Interviewer: The target is a bacterial anti-sigma factor antagonist: MLNGDSIMEEKQINFTEKDINEVTVMCIKDERLDSRISHLYKQEFVKMKDAGIHDVVVDLSDVDFIDSSGLGSLLLGRRLFTADEGDLRIVGAHEKVSKMFEIAKLDRVFEFFDDLDSAVESFNEADV

The starting antibody Fv, numbered sequentially along each chain, is: VH: QVQLQQSGTELMRPGASVKISCKAFGYIFTFAPMNWMKQRPGQGLDWIGYINPGNGDTTNNRKFKGKATLTVDRSSSTAYMELSSLTSEDSAVYYCARIHRSLGGFVYWGQGTLVTVSA VL: DIVLTQSPTYLAVSLGQRATISCRASESLKKGSINRLHWYQQKPGQPPKLLIYRASNLASGIPARFSGSGSRTDFTLTINPVETDDVATYYCQQYYNLPLTFGSGTKLEIK

Predicted starting complex, target first:
């Protein structure tokens, strides 16, 4: 595709995405969710919203560090999805990452789950 | 802003029928089922049933079988509940409500419709 | 049908103190790791207002002095500290099975 005169900018985020029972699961593979890449994750959440996605689980199992910018990207995502009566729910947050949510007073803003099955099931409870 | 607006107070005689309306605002009417609750004075809440506004299918509490009939008019985004063969036991406030999809709980309620049945 | 038994029926609490309301289900409301029980507040002339969903999660816009706890068949709503705005009737509600059922209610008063 490229000739010697072209430079292509590569994406700087690493995640996988899958659907389980109409819930979108984003597994973040970046070890650090910080100001270097948080804007790219914001863009991904906007894309999900524009695609009609509103039930999202973010798996932080591989994330070792998060700062205020990273927390801000997750908070934006949640705001986008709750506007459509969905949510952004968290699984796999390790002790250090969970503490950052607590320090930022976001531990009661997000729902946290110990395992993926419970997080996904939390969206499939309401048929009435 | 999601809003459910119900029709006004009904003073009825035994044996009559009454039809209560619940007009939905601020969302696509087929987004979620419409539920109905009964609350007698000084008492708790009884779930009557729900209707799927997309296809008109209903699920009713057996306690209200033959008493309450649920319908919708999609063109006006309005749900209806008809109570038949009224008795004094039907005197209550009736609510329409729908769940918040991610919470699973009833966040959106109509203001209530008082039905009084007296001889 | 699942019966929800609330206690006490009437509760008088001094302003600034803790109120504790119990809801006991006739069968377990737990499916997987999720307890399928909600709490509502209702003031006279108003519809119920969702306070707590899935036993322990605070609904949007609800003050942090409300909290829920418990699992399976035994659930508790706690209000701490009680304020004058909390004078109301409180209901638990299960959505484990149809028909949906509500508890009989607890009326909270300031003494």
């Amino acid at each position: 595709m490229l000739n010697g005169d072209s430079i292509m900018e590569e994406k700087q985020i690493n995640f996988t995405e899958k659907d389980i029972n109409e819930v979108t699961v984003m597994c973040i593979k970046d070890e650090r969710l910080d100001s270097r890449i948080s804007h790219l994750y914001k863009q991904e959440f906007v894309k999900m919203k524009d695609a009609g996605i509103h039930d999202v689980v973010v798996d932080l199992s591989d994330v070792d560090f998060i700062d205020s910018s990273g927390l801000g990207s997750l908070l934006l995502g949640r705001r986008l999805f709750t506007a459509d009566e969905g949510d952004l729910r968290i699984v796999g947050a390790h002790e250090k990452v969970s503490k950052m949510f607590e320090i930022a007073k976001l531990d009661r803003v997000f729902e946290f789950f110990d395992d993926l099955d419970s997080a996904v099931e939390s969206f499939n409870e309401a048929d009435v | 802003q999601v809003q459910l607006q119900q029709s006004g107070t009904e003073l009825m005689r035994p044996g009559a029928s009454v039809k209560i309306s619940c007009k939905a605002f601020g969302y696509i009417f087929t987004f979620a089922p419409m539920n109905w609750m009964k609350q007698r004075p000084g008492q708790g809440l009884d779930w009557i049933g729900y209707i799927n506004p997309g296809n008109g299918d209903t699920t009713n509490n057996r306690k209200f079988k033959g008493k309450a009939t649920l319908t919708v008019d999609r063109s006006s985004s309005t749900a209806y509940m008809e109570l038949s063969s009224l008795t004094s036991e039907d005197s209550a406030v009736y609510y329409c409500a729908r769940i918040h999809r991610s919470l699973g709980g009833f966040v959106y309620w109509g203001q209530g419709t008082l039905v009084t049945v007296s001889a | 049908d699942i019966v929800l038994t609330q206690s006490p029926t009437y509760l008088a609490v001094s302003l600034g103190q803790r109120a504790t309301i119990s809801c006991r289900a006739s069968e377990s409301l737990k499916k997987g790791s999720i307890n399928r029980l909600h709490w509502y507040q209702q003031k006279p002339g108003q519809p119920p207002k969702l306070l707590i969903y899935r036993a322990s999660n605070l609904a949007s816009g609800i003050p942090a002095r409300f909290s829920g706890s418990g699992s399976r068949t035994d659930f508790t709503l706690t209000i701490n500290p009680v304020e004058t705005d909390d004078v109301a009737t409180y209901y638990c509600q299960q959505y484990y099975n149809l028909p949906l059922t509500f508890g009989s209610g607890t009326k909270l008063e300031i003494k």

Designer: All structures and binding effects here are computed and would need confirming by experiment.

Interviewer: What does heavy-chain I99S/H100Q do in CDR-H3?

Designer: It is predicted to impair binding severely. Ile99 originally rests against the target's Ala126 and Val128, and His100 against its Glu85. The mutant has no reliable pose, perhaps because serine gives up nonpolar surface, though either mutation could be responsible.

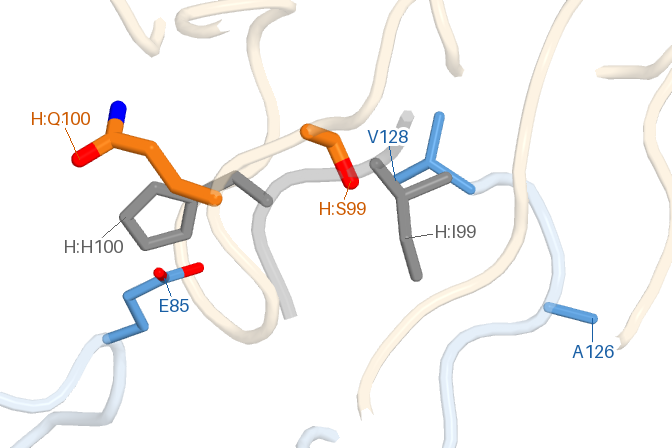
Heavy-chain I99S/H100Q near Glu85, Ala126 and Val128, with old side chains gray, new ones orange and target residues blue. Dashes in these pictures mark polar contacts in a single prediction; the text follows the consensus of the predictions, so the two can differ.

Interviewer: And heavy-chain F31K/Y50L/R98N, across all three loops?

Designer: Predicted binding falls sharply, leaving no dependable placement. Phe31 and Arg98 normally meet the target's Glu85, the latter through a salt bridge, while Tyr50 contacts its Val128. Neutral asparagine cannot keep that charge pairing, which is one possible cause.

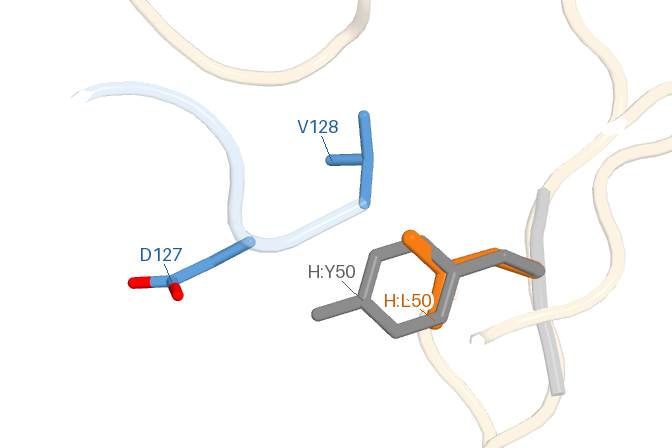
Heavy-chain Y50L near target Asp127 and Val128, overlaid on the earlier pose.

Interviewer: What about heavy-chain R101N with light-chain I34S?

Designer: This pair is predicted to impair binding greatly. Arg101 in CDR-H3 hydrogen-bonds to the target's His54, and Ile34 in CDR-L1 lies against its Glu121 and Ser122. The new contacts are uncertain, but shorter side chains may fail to reach.

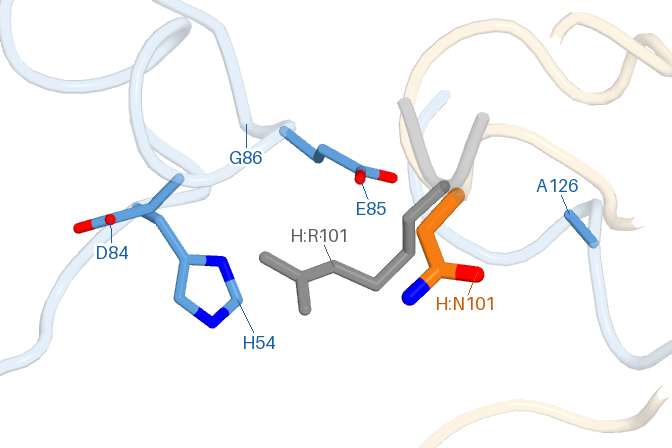
Heavy-chain R101N near target His54, Asp84 and Glu85, overlaid on the earlier pose.

Interviewer: How does heavy-chain N35M fare in CDR-H1?

Designer: Alone, it is predicted to impair binding drastically. Asn35 touches the target's terminal Val128 and hydrogen-bonds to its backbone. Methionine is longer and lacks the amide, which probably explains why no convincing complex emerges.

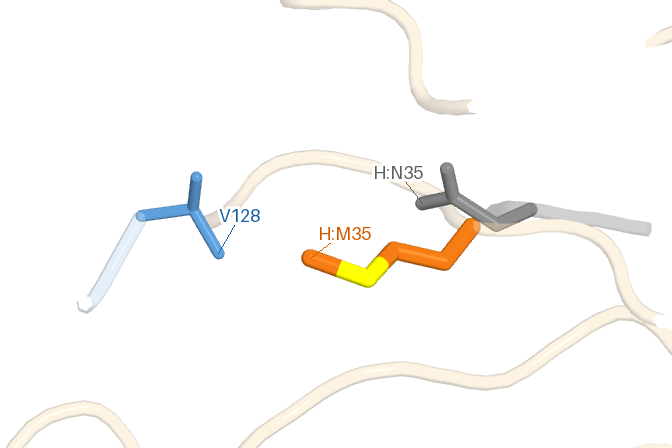
Heavy-chain N35M beside target Val128.

Interviewer: What happens with heavy-chain F31A/H100N/R101Y?

Designer: A large loss of binding is predicted, with the pose unresolved. All three original residues contact the target's Glu85, and Arg101 also reaches its His54. Removing an aromatic ring and a positive charge near this acidic loop may be too much together.

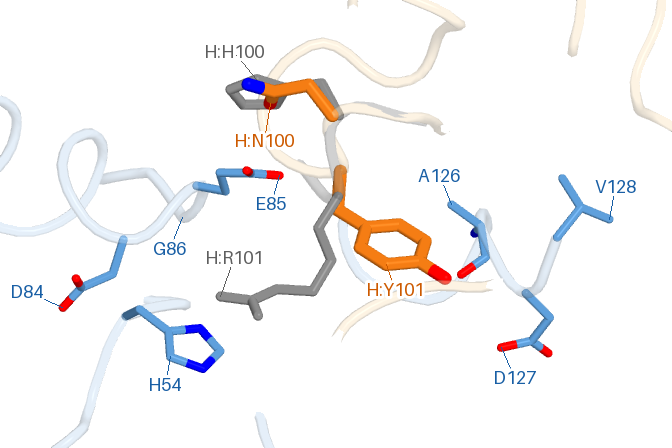
Heavy-chain H100N/R101Y near target His54, Glu85 and Gly86, overlaid on the earlier pose.

Interviewer: And heavy-chain I99T/S102N with Y53D in the light-chain framework?

Designer: These are predicted to impair binding badly. Besides altering Ile99, they enlarge Ser102, which fits against the target's Gly86, and replace Tyr53, which hydrogen-bonds to its Glu111. Crowding or repulsion between acids is plausible, but there is no trustworthy pose to check.

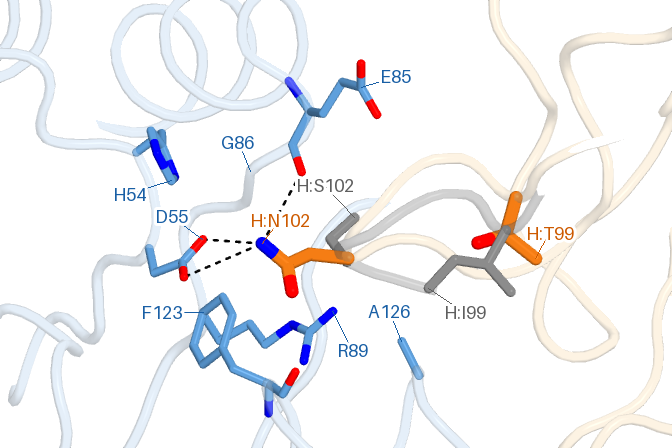
Heavy-chain I99T/S102N near target Glu85, Gly86, Arg89 and Ala126.

Interviewer: What does heavy-chain H100R do?

Designer: It is predicted to improve binding and becomes the working design. Like histidine, arginine lies against the target's Glu85, but it adds a hydrogen bond to the Thr82 backbone. Its reach and positive charge seem to suit this acidic region, even though heavy-chain Tyr108 loses contact with Glu85.

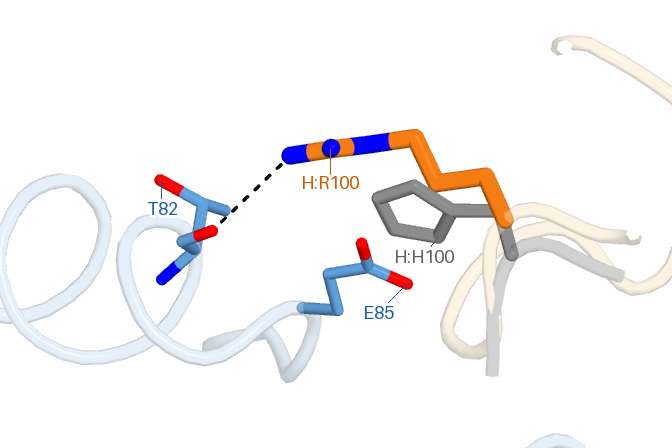
Heavy-chain H100R with target Thr82 and Glu85.

Interviewer: What about light-chain R54L/Y95H on that background?

Designer: Modelled binding is much weaker, with no settled pose. Arg54 in CDR-L2 forms salt bridges with the target's Glu111 and Glu125, and Tyr95 in CDR-L3 hydrogen-bonds to Glu125. Leucine would relieve repulsion from the target's Arg89, but losing both bridges may cost more.

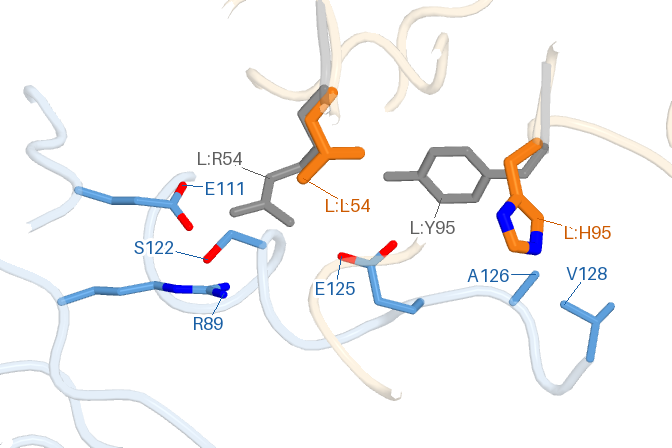
Light-chain R54L/Y95H near target Arg89, Glu111 and Glu125, overlaid on the earlier pose.

Interviewer: And heavy-chain I99S with light-chain N57R?

Designer: The combination is predicted to impair binding heavily, and its placement is unclear. In the working design, Ile99 only grazes the target, and Asn57 in CDR-L2 just brushes its Glu111. Such faint contacts don't explain the drop.

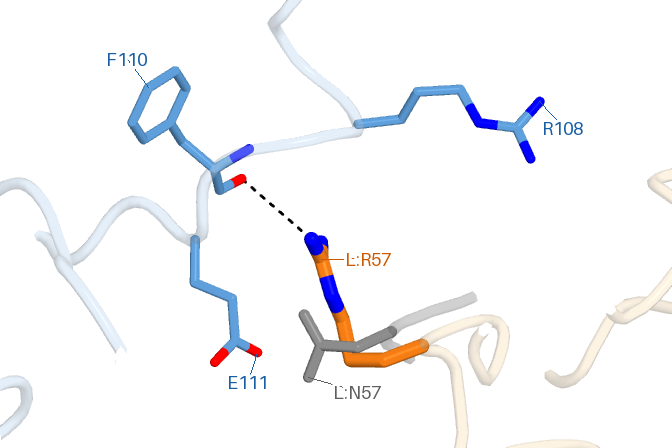
Light-chain N57R near target Arg108, Phe110 and Glu111.

Interviewer: How about heavy-chain F31E/A32Y/D57E?

Designer: This mutant is predicted to improve binding, so all three mutations carry forward. In CDR-H1, Glu31 gives up phenylalanine's contact with the target's Glu85, while Tyr32 makes a hydrogen bond to it that alanine could not. Position 57 in CDR-H2 has no lasting contact either way. The new bond may help, but its contribution isn't isolated.

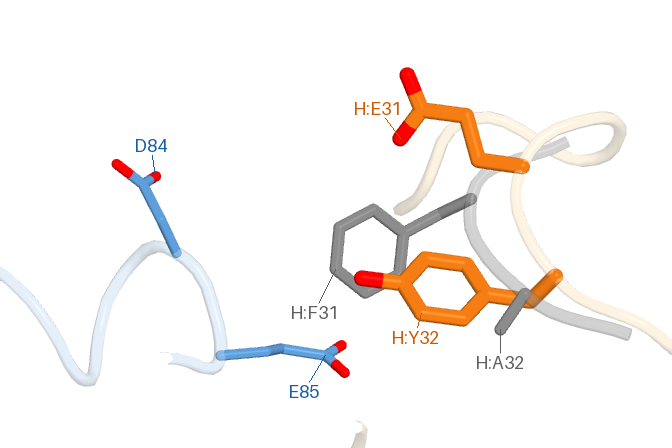
Heavy-chain F31E/A32Y near target Asp84 and Glu85.

Interviewer: What comes of light-chain G32D/S33D/Y95L?

Designer: Predicted binding is essentially unchanged, and the working design stays. The CDR-L1 aspartates approach the target's Glu121 and Asp115, and Ser33's hydrogen bond to its Ser118 goes. Leu95 trades a hydrogen bond with Glu125 for contact with Val128, while light-chain Arg36 gains one to the target's Asn124 backbone. Gains and losses may cancel.

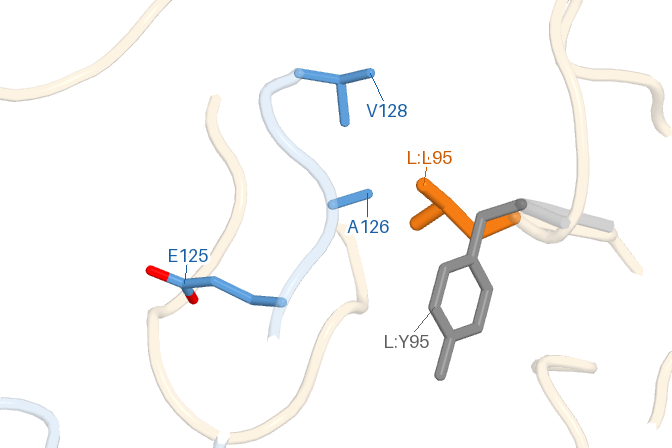
Light-chain Y95L near target Glu125, Ala126 and Val128.

Interviewer: And heavy-chain L103Y with light-chain Y95D?

Designer: Together they are predicted to improve binding, and both are kept. Tyr103 in CDR-H3 loses leucine's faint contact with the target's Arg89. Asp95 still touches the target's Ala126 but leaves Glu125, as does light-chain Arg54. Meanwhile, heavy-chain Ile99 settles against Glu125, and Arg100 gains hydrogen bonds to the target backbone at Glu85 and Gly86. The benefit may come indirectly, from CDR-H3 seating better.

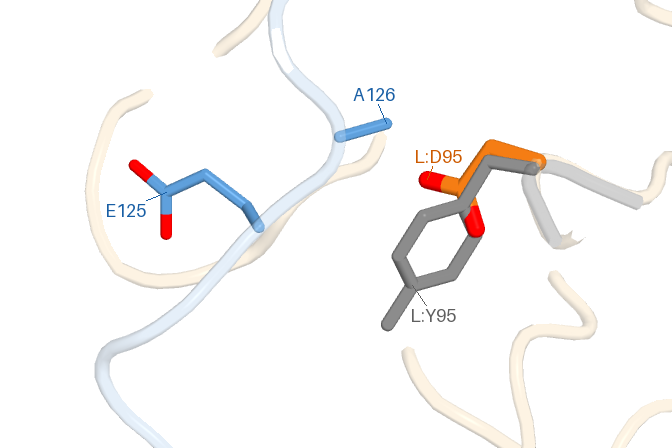
Light-chain Y95D near target Glu125 and Ala126.

Interviewer: What about heavy-chain I99A with light-chain K31V/N57R?

Designer: They are predicted to impair binding markedly, yielding no credible pose. Ile99 and Asn57 now rest on the target's Glu125 and Glu111 respectively, while Lys31 in CDR-L1 has no regular partner. Alanine may leave a gap, or arginine may be too bulky.

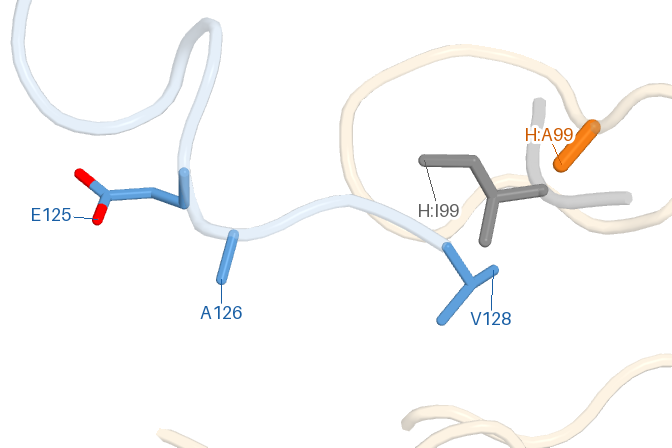
Heavy-chain I99A near target Glu125, Ala126 and Val128.

Interviewer: How does light-chain G32D/Y53E/N57H fare?

Designer: Binding is predicted to suffer greatly, and the arrangement is uncertain. Tyr53 and Asn57 both contact the target's Glu111, which could repel a glutamate at 53. Gly32 only skims the target's Glu121, and G32D was tolerated in an earlier combination, so the other mutations look likelier causes.

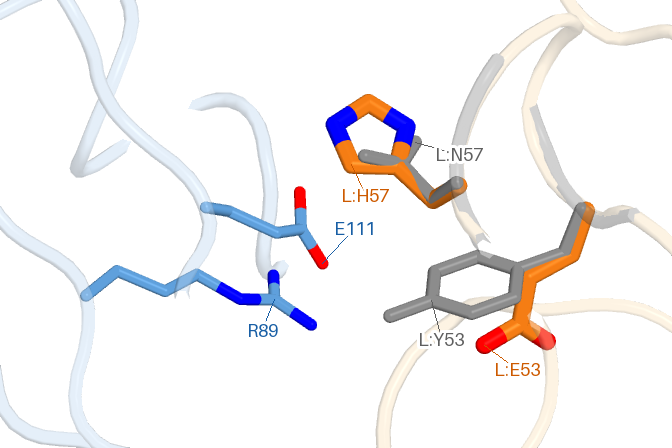
Light-chain Y53E/N57H near target Arg89 and Glu111, overlaid on the earlier pose.

Interviewer: What does heavy-chain Y32N do?

Designer: It leaves predicted binding about level and isn't adopted. Tyr32 by now only brushes the target's Glu85, and asparagine makes no stable contact. Heavy-chain Arg101 loses its links to the target's His54 and Asp55, so neither those nor the tyrosine appear essential.

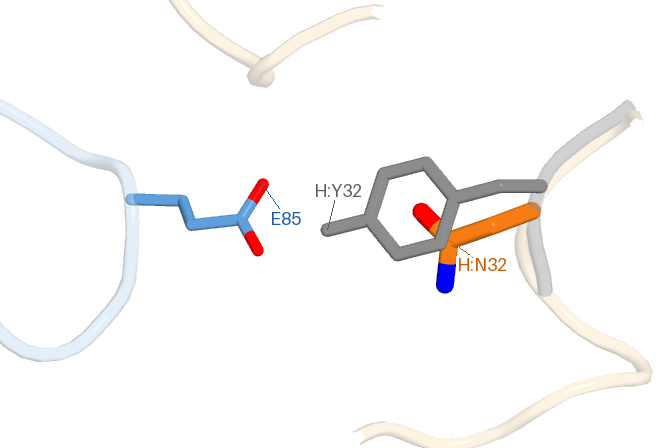
Heavy-chain Y32N near target Glu85.

Interviewer: And heavy-chain Y32E?

Designer: That is predicted to impair binding strongly. In place of tyrosine's light touch on the target's Glu85, glutamate brings a negative charge near its Glu125. Heavy-chain Arg100 loses its hydrogen bond to the Glu85 backbone, and Arg101 shifts from His54 and Asp55 toward Glu125. Since neutral asparagine is tolerated, charge is the likely problem.

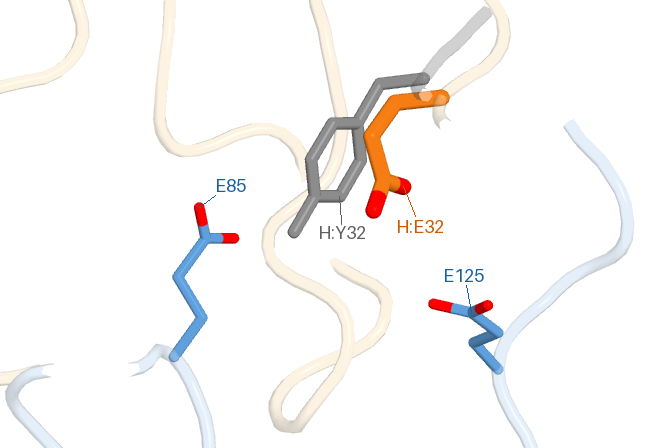
Heavy-chain Y32E near target Glu85 and Glu125.

Interviewer: Which design is best overall?

Designer: The one with heavy-chain F31E/A32Y/D57E/H100R/L103Y and light-chain Y95D. It has a confidently modelled interface and is predicted to bind far better than the start.

Its sequence is: VH: QVQLQQSGTELMRPGASVKISCKAFGYIFTEYPMNWMKQRPGQGLDWIGYINPGNGETTNNRKFKGKATLTVDRSSSTAYMELSSLTSEDSAVYYCARIRRSYGGFVYWGQGTLVTVSA VL: DIVLTQSPTYLAVSLGQRATISCRASESLKKGSINRLHWYQQKPGQPPKLLIYRASNLASGIPARFSGSGSRTDFTLTINPVETDDVATYYCQQDYNLPLTFGSGTKLEIK

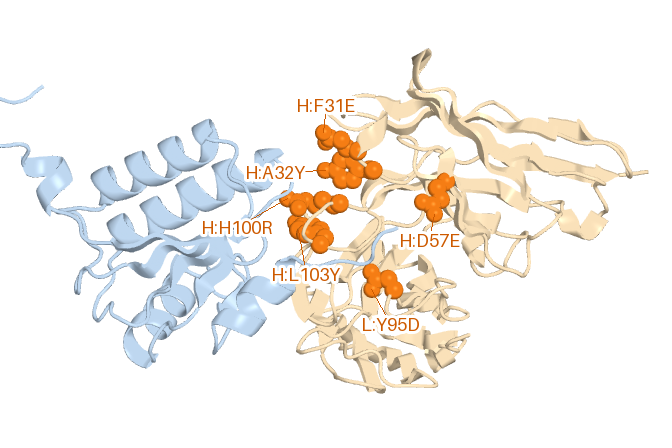
The final complex, with the target pale blue, the binder pale orange and side chains that differ from the start as orange spheres.

Interviewer: What does this target want from a binder?

Designer: The predictions favor positive, hydrogen-bonding side chains around its Glu85 loop. Heavy-chain Arg98 supplies a salt bridge, Arg100 and Arg101 bond to the backbone, and the small Ser102 fits against Gly86. Of these, only arginine at 100 is supported by a single mutation.

At the target's tail, they favor the heavy-chain Asn35 amide for the Val128 backbone, with heavy-chain Pro33 and Tyr50 and light-chain Leu100 providing nonpolar contact. Heavy-chain Ile99 seems worth keeping, as every mutant shrinking it fares poorly, though always alongside other mutations.

On the light chain, they favor hydrogen-bonding Tyr53, positive Arg54 and compact Asn57 around the target's Glu111, and nonpolar Ile34 against its Glu121 and Ser122, again on evidence from combinations.

The predictions argue most clearly against methionine at heavy-chain 35 and glutamate at heavy-chain 32, and more tentatively against acids at light-chain 53. Negative charge is accepted at heavy-chain 31 and light-chain 95, so the placement to avoid appears to be an acid facing a target carboxylate in the heart of the interface.